User: The target is bacterial phosphinothricin acetyltransferase.

Target sequence: MLIKKLLPEHWESVKKIYELGIATGLATFETQVPDWNNWDEKHLPFGRLVCIIDERVAGWVAISSVSSRDVYKGIAEISIYIHPSFKGLGIGFVLLNNVISESEENGIWTLQAGIFEENKSSYRLHEKAGFRKVGYRENLGQVNNQWHNIILFERRSKLVGFNLI

Starting minibinder: MTKKELADEKLEEFIEVLQDDDEGGYKFTDEEIEAFRDFADKALEEMEEDSEEITNSELRRFLNALFNFIFENVPSFRKRFLNQ

Modelled complex:
Amino acid sequence: MLIKKLLPEHWESVKKIYELGIATGLATFETQVPDWNNWDEKHLPFGRLVCIIDERVAGWVAISSVSSRDVYKGIAEISIYIHPSFKGLGIGFVLLNNVISESEENGIWTLQAGIFEENKSSYRLHEKAGFRKVGYRENLGQVNNQWHNIILFERRSKLVGFNLI
Amino acid sequence: MTKKELADEKLEEFIEVLQDDDEGGYKFTDEEIEAFRDFADKALEEMEEDSEEITNSELRRFLNALFNFIFENVPSFRKRFLNQ
């Protein structure tokens, strides 16, 4: 198993995993995967990783800014997806801990995740990775003719974001 | 928190994740868990002596090594991967 920077050469595998995640109806309000250029522009240039097992991409993680306001520059949101054939191997835990470490190296002091209430495995994964439930958002959005409640998770770094300006 | 305390914490968190019914549902024997702890101690000794604190790079290598050790040494874990 290898954790590597997500590069354009991984895109076809990343796109496929993202499509499979969308198809579950439990992972995101998105209905279509963007093209590479749009995906690349929306995600931070660091904290984007793939897990490789036997030369296959088993999962990916990336982070994105939550606000254009400079005061929130140290806050990012996580997106994490595991290929269904690789579920149950703890890959999500490995990817999540790796992105936490890389985000801290790059000045991120808070990571956030919005998780569909129905997505029990993602809930437990974030909880085990040290995220704290900070909110419950009722019927925040709709996909596939179903409204979803969103659990908001947050992890405040104990290492980054303590210097006063 | 010492390097050992952090490494032990990450090991126990990973074991809990793998044994969760919503994830892997593995039922590791006491001997397997002890082997994971012994491996974690060895991996910690290979990290370095230069610093009392674990670096982000060391933590990444530790987690990758832990996964590979479990994959190679637990037939039920390896069997699940091969059936994917």

Expert: All structures and effects on binding here are predicted, not measured.

User: The first design has binder replacements K10Y and Q84N. Lys10 hydrogen-bonds to target Asn97, and Gln84 to the backbone of target Ser85 and Phe86. What happens?

Expert: The pair is predicted to be tolerated, and the parent sequence stays. Tyr10 rests against target Asn97, while the shorter Asn84 only grazes target Arg56 and Ser85. The original hydrogen bonds seem dispensable here.

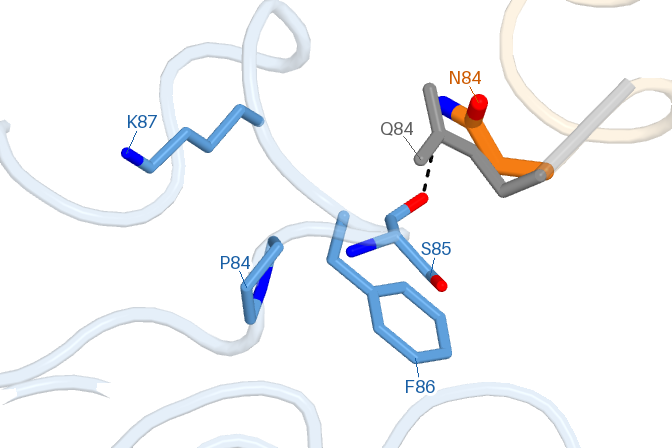
Q84N beside target Ser85 and Phe86, with the old side chain gray, the new one orange and target residues blue. Here and below, any dashes link polar atoms that lie close in one sampled model; the text follows the consensus of the predictions, so the two can differ.

User: What about L18T, E23H, L63V and N64T? The old residues touch target Leu89, Gly88 (lightly), Asn97 and Met1, respectively.

Expert: This design comes out level and is not kept. Thr18 still meets target Leu89, His23 reaches Lys87, and Val63 lies against Phe93, Val94 and Asn97, while Thr64 makes only glancing contacts. Gains and losses may cancel.

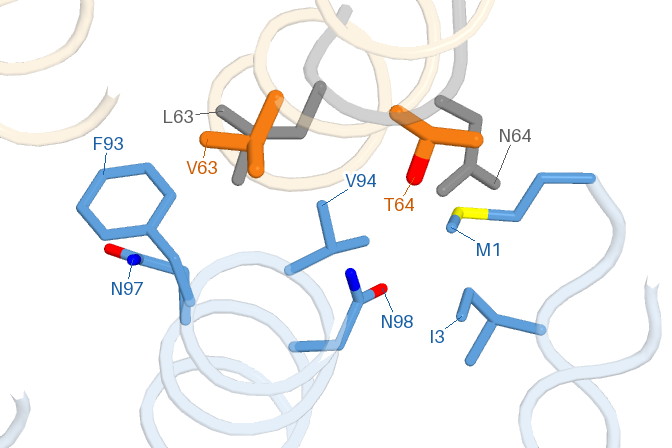
L63V and N64T near target Met1, Phe93, Val94 and Asn97.

User: How do F67L and N68S fare? In binder helix 3, Phe67 contacts target Met1, Ile53 and Leu89, and Asn68 hydrogen-bonds to the Met1 backbone.

Expert: They come out behind in the prediction. The binder cannot be placed reliably, so its new contacts are unknown. Leucine may fill that hydrophobic patch less well than a ring, though serine could also contribute.

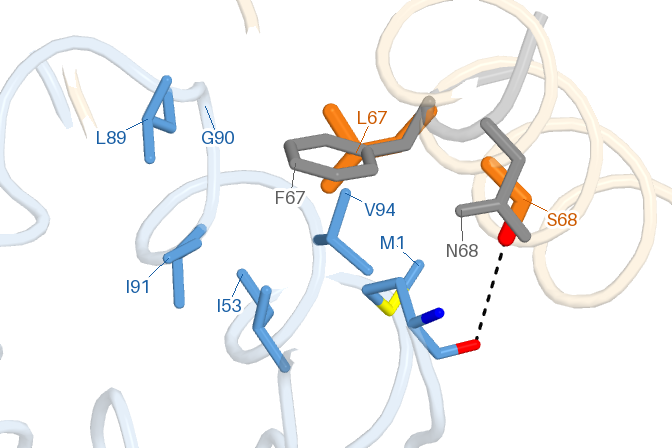
F67L and N68S with target Met1, Ile53 and Leu89.

User: And F14K with E23Y? Phe14, in binder helix 1, sits on target Gly90, Phe93 and Val94, while loop residue Glu23 brushes target Gly88.

Expert: The modelled interface deteriorates sharply, leaving no dependable placement. Burying a charged lysine against a nonpolar surface is a plausible cause, although its effect is not separated from the tyrosine's.

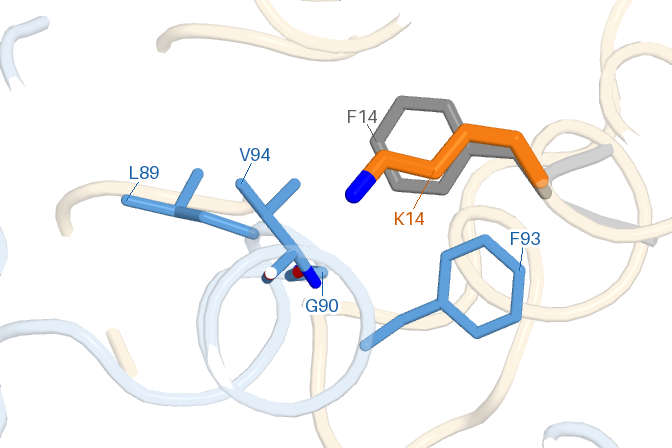
F14K laid onto the parent's pose, near target Gly90, Phe93 and Val94.

User: What do V17F and L63T do? Val17 touches target Phe93 and Lys128, and Leu63 touches target Asn97.

Expert: Together they are predicted to be damaging, and the binder's position becomes uncertain. Phenylalanine may crowd a space suited to valine, or threonine may be too polar for its surroundings.

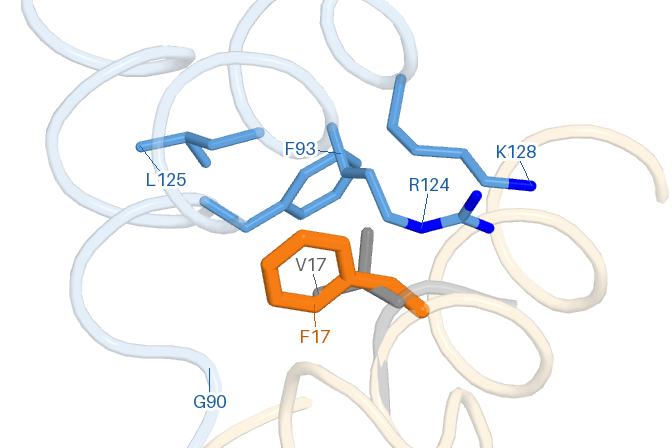
V17F with target Phe93, Leu125 and Lys128.

User: What about E13Q alone? Glu13, in binder helix 1, lies against target Phe93.

Expert: It comes out far ahead in the prediction and becomes the parent sequence. Gln13 keeps that contact and hydrogen-bonds to the backbone of target Lys128, while binder Arg60 gains a bond to target Asn98. An amide can donate a hydrogen bond to a backbone carbonyl, which a carboxylate cannot, and removing a charge beside the aromatic ring probably helps too.

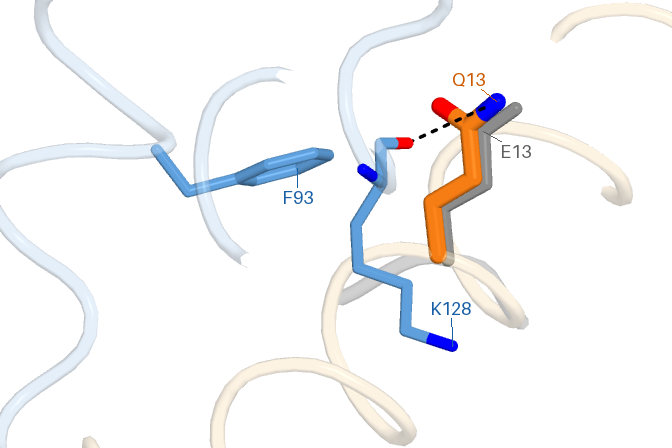
E13Q beside target Phe93 and Lys128.

User: How about N68T and F77H? Asn68 bonds to the backbone of target Met1, and Phe77, in binder helix 4, contacts target Leu89.

Expert: The prediction is essentially unchanged, so neither is kept. Thr68 scarcely reaches Met1, and His77 has no lasting contact. The binder shifts, bringing its Phe67 against target Phe93 and Val94, which may compensate.

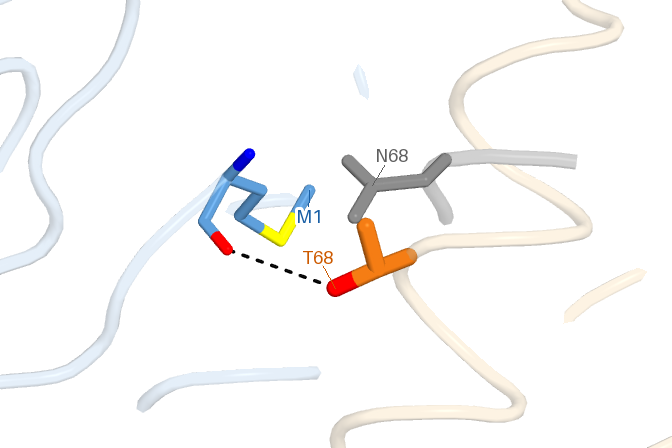
N68T beside target Met1.

User: And Q13E with D22E? Gln13 contacts target Phe93 and the Lys128 backbone. Asp22 touches target Ser121 and forms a salt bridge with Arg124.

Expert: This design falls behind the parent sequence in the prediction. Glu13 loses the backbone bond, and Glu22 touches Arg124 without a salt bridge. Undoing the earlier gain at position 13 probably matters, though both replacements may contribute.

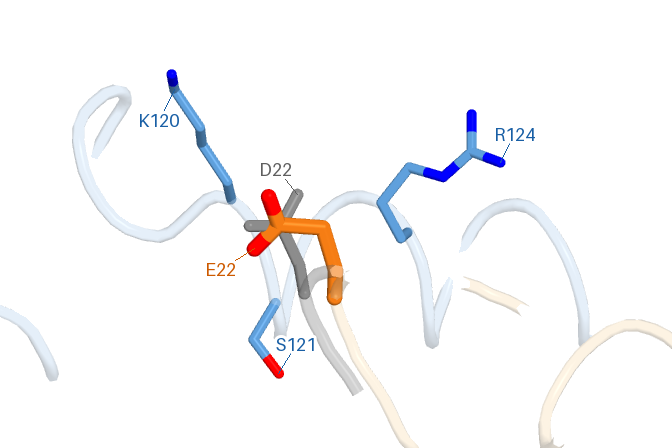
D22E near target Lys120, Ser121 and Arg124.

User: What happens with R60D, L63H, F77L and F81R? Arg60 bonds to target Asn98 and pairs with Glu102, and Leu63 meets target Asn97. Both phenylalanines touch target Leu89, with Phe81 also on Ile53.

Expert: The combination is predicted to be severely damaging, and no reliable arrangement emerges. Aspartate could repel Glu102, and arginine would bring charge to a hydrophobic patch, but the blame cannot be divided.

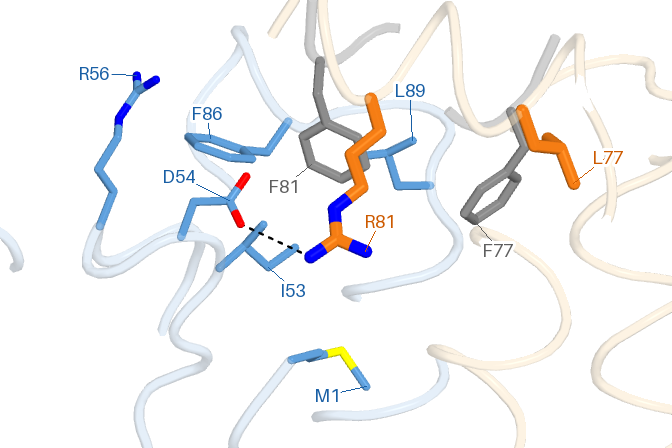
F81R and F77L with target Ile53, Phe86 and Leu89.

User: What of E23L and N64T? In the parent sequence, Glu23 now hydrogen-bonds to the backbone of target Gly88, Leu89 and Gly90. Asn64 touches target Met1.

Expert: The modelled interface improves, and both are carried forward. Leu23 settles against target Ser121, Arg124 and Leu125, while Thr64 stays on Met1. Nonpolar packing on this target helix seems to outweigh the lost polar contacts, including binder Asp20's salt bridge to Arg124, though neither replacement is tested alone.

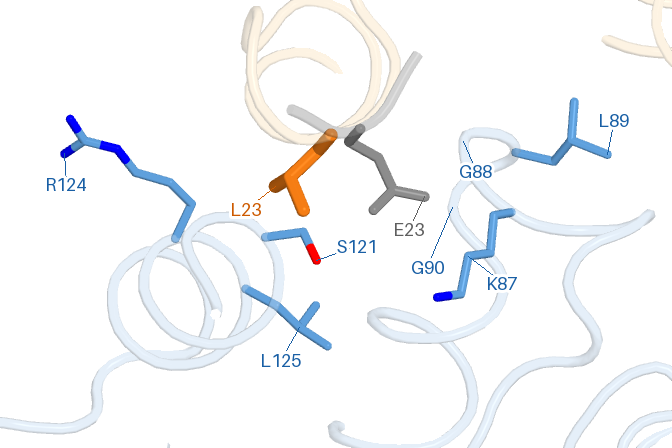
E23L with target Gly88, Ser121, Arg124 and Leu125.

User: And G24K with R80H? Gly24 lightly touches target Gly88, and Arg80 skims target Lys87 and Gly88.

Expert: The prediction puts this design behind. Lys24 only grazes that target loop, and His80 makes no steady contact. Binder Leu23 loses target Leu125, and binder Phe81 loses Ile53. Glycine's flexibility may help the binder loop seat Leu23.

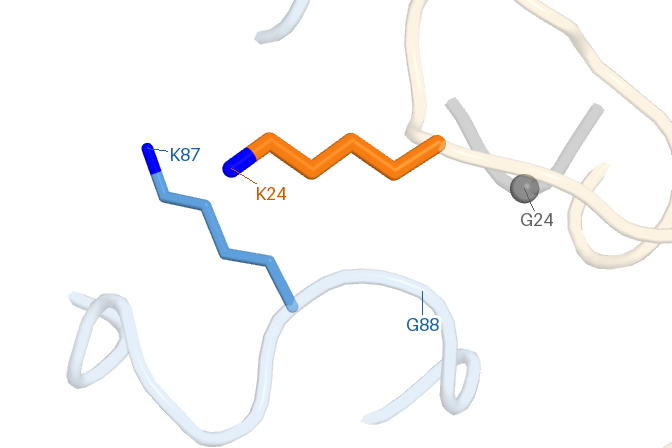
G24K near target Lys87 and Gly88.

User: How do Y26F and N56H fare? Tyr26 now has no stable contact, while Asn56, in binder helix 3, rests on target Ser101 and Glu105.

Expert: They are predicted to be advantageous and join the parent sequence. His56 spans target Asn98, Ser101, Glu102 and Glu105, hydrogen-bonding to Ser101. Phe26 merely brushes target Gly88 and Leu89. Histidine's broad polar ring plausibly suits this polar helix face, although the credit belongs to the pair.

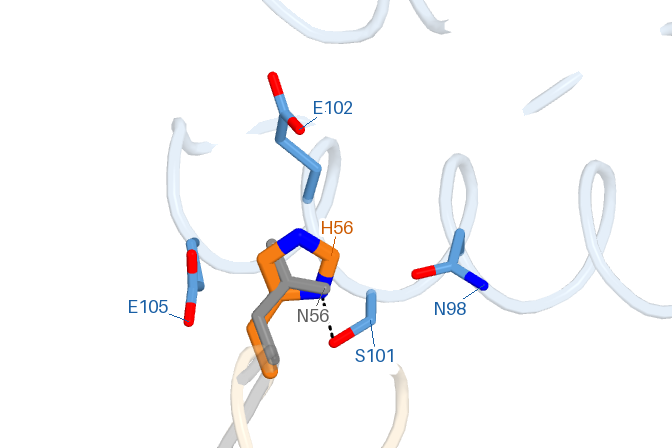
N56H with target Asn98, Ser101, Glu102 and Glu105.

User: What about L23K and G24S? Leu23 lies on target Ser121, Arg124 and Leu125, and Gly24 just reaches target Gly88.

Expert: The modelled interface deteriorates greatly. Neither new residue holds a target contact, and binder Asp22 leaves Arg124. Lysine may be repelled by that arginine, and losing glycine may again restrict the loop.

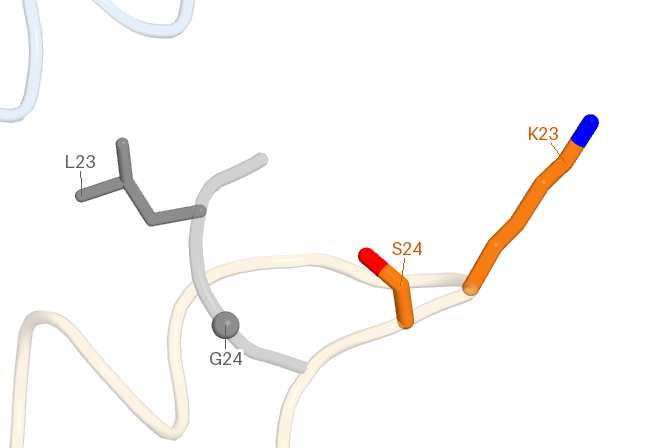
L23K and G24S, with the old binder laid onto the new pose and no target residue close enough to draw.

User: And Q13M, E16W, H56N and F67M? Gln13 touches target Phe93, and Glu16 pairs with target Lys128. His56 covers the target helix around Ser101, and Phe67 meets target Met1, Ile53 and Leu89.

Expert: This design comes out far behind in the prediction. Met13 keeps Phe93, Trp16 touches Lys128 without a salt bridge, and Asn56 makes hydrogen bonds but covers less surface. Met67 trades Ile53 and Leu89 for target Gly90 and Ile91. Losing the ring at 67 is one plausible cause among several.

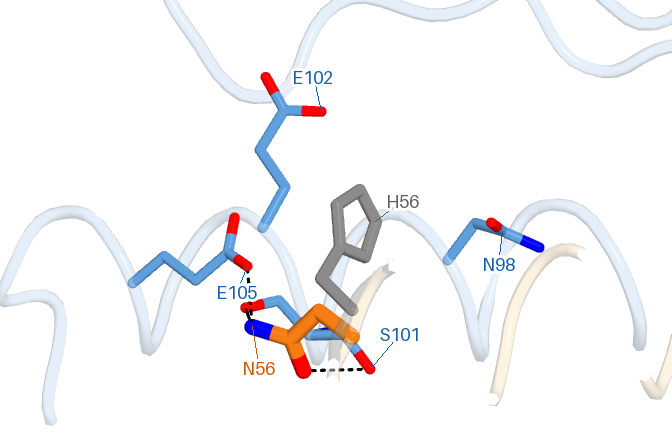
H56N near target Asn98, Ser101, Glu102 and Glu105.

User: What do F67N and Q84V do? Phe67 sits on target Met1, Ile53 and Leu89, while Gln84 bonds to the backbone of target Phe86 and Lys87.

Expert: They are predicted to be highly damaging. Asn67 keeps Met1 and bonds to the Leu89 backbone, but gives up the other packing. Val84 touches target Ser85 and Phe86 without hydrogen bonds. A polar bond probably cannot replace the ring's hydrophobic coverage, though valine may add to the loss.

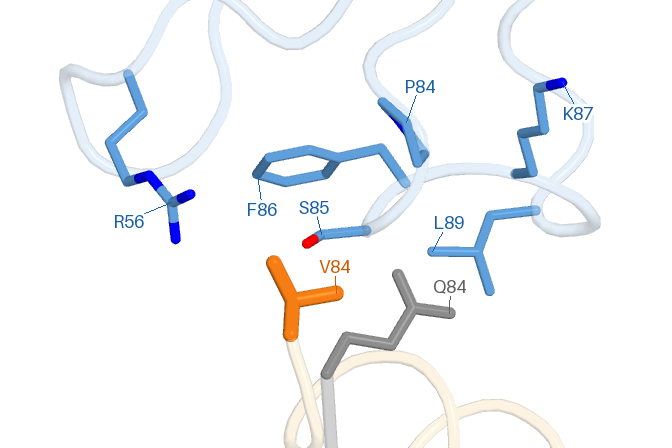
Q84V beside target Ser85, Phe86 and Lys87.

User: What about E16K alone? Glu16 forms a salt bridge with target Lys128.

Expert: The charge reversal is predicted to be tolerated, and the parent sequence stays. Lys16 still lies against Lys128, while binder Asp20 moves its salt bridge there from target Arg124, perhaps making up the difference.

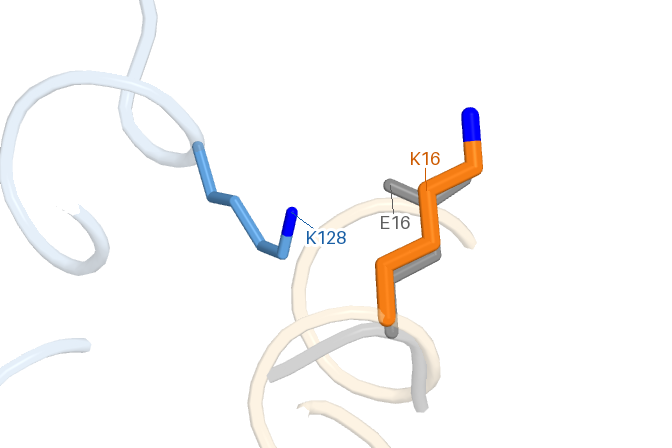
E16K beside target Lys128.

User: How about E16D, F39K, R60K and Q84N? Glu16 pairs with target Lys128, and Phe39, in binder helix 2, has no steady target contact. Arg60 engages target Ile3, Asn98 and Glu102, and Gln84 meets target Ser85, Phe86 and Lys87.

Expert: This design comes out ahead in the prediction and becomes the parent sequence. Asp16 keeps the salt bridge, Lys39 stays out of contact, Lys60 retains only Ile3, and Asn84 bonds to the Ser85 and Lys87 backbone. Binder Asp20 and Leu23 also close around target Lys128. The shorter aspartate may make room for them, but the contacts single out no replacement.

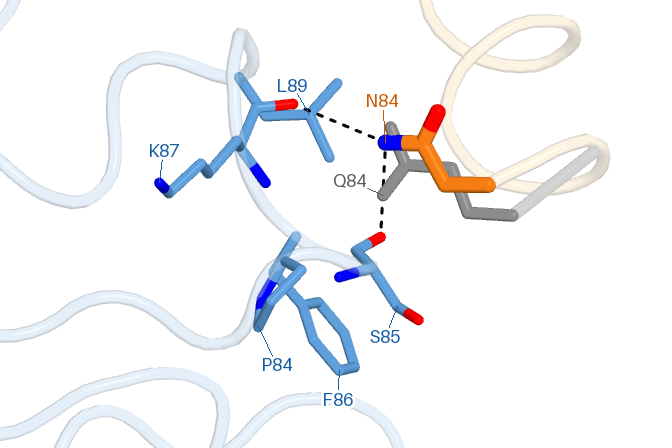
Q84N with target Ser85, Phe86 and Lys87.

User: And D22T, K60R, L63E and N68R? The old residues contact, in order, target Arg124, Ile3, Val94 with Asn97, and the Met1 backbone.

Expert: The modelled interface deteriorates steeply. Thr22 touches target Lys120, Ser121 and Arg124, Arg60 regains Asn98 and Glu102, Glu63 bonds to Asn98, and Arg68 has no steady partner. Binder Lys10 loses target Asn97, and binder Phe14 loses Phe93. A charge at 63 may disturb the central packing, though it is not tested alone.

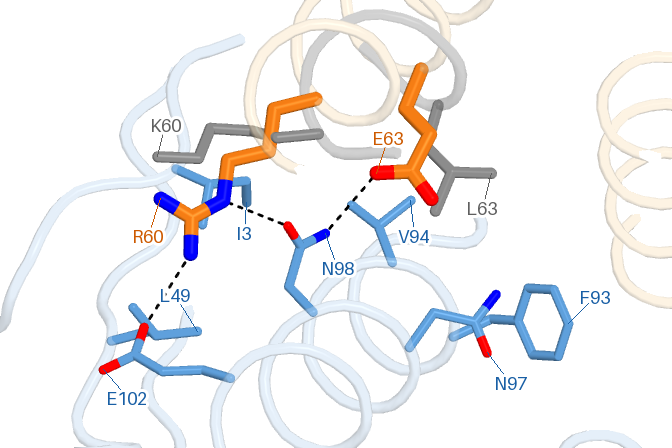
L63E and K60R near target Ile3, Val94, Asn97, Asn98 and Glu102.

User: Which design is best overall?

Expert: The one carrying E13Q, E16D, E23L, Y26F, F39K, N56H, R60K, N64T and Q84N. It comes out far ahead of the start in the prediction, with a confidently modelled interface.

Its sequence: MTKKELADEKLEQFIDVLQDDDLGGFKFTDEEIEAFRDKADKALEEMEEDSEEITHSELKRFLTALFNFIFENVPSFRKRFLNN

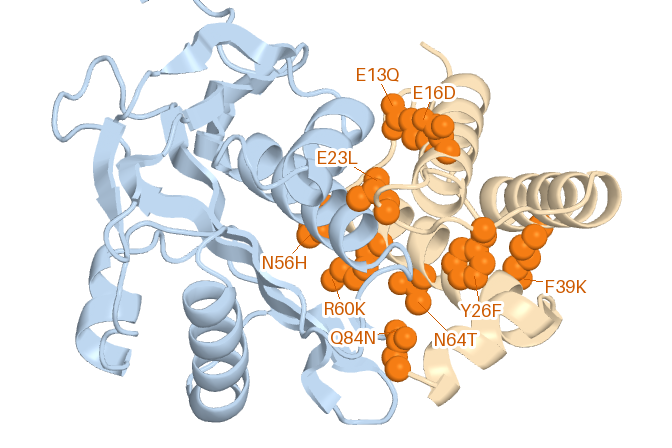
The whole final complex, with the target pale blue, the binder pale orange and side chains that differ from the start as orange spheres.

User: What does this target want from a binder?

Expert: The predictions favor a hydrophobic center. Binder Phe14, Val17 and Leu63 cover target Phe93 and Val94, while binder Phe67 and Phe81 cover target Ile53 and Leu89. Beside this center, they favor neutral glutamine over glutamate at binder position 13, the only gain traced to a single replacement, although its backbone bond does not persist in the best design.

Around the edge, the favored designs place Leu23 against target Leu125, His56 on the polar helix around target Ser101, and acidic side chains near target Arg124 and Lys128. An amide at binder position 84 can bond to the target's loop backbone. These preferences come from combined replacements, so they are less certain, and position 16 tolerates either charge.

The predictions argue against charges at binder positions 14, 63 and 81, lysine at 23, and replacing Phe67 or Gly24, though each is seen only alongside other replacements. They favor preserving nonpolar coverage over trading it for extra hydrogen bonds.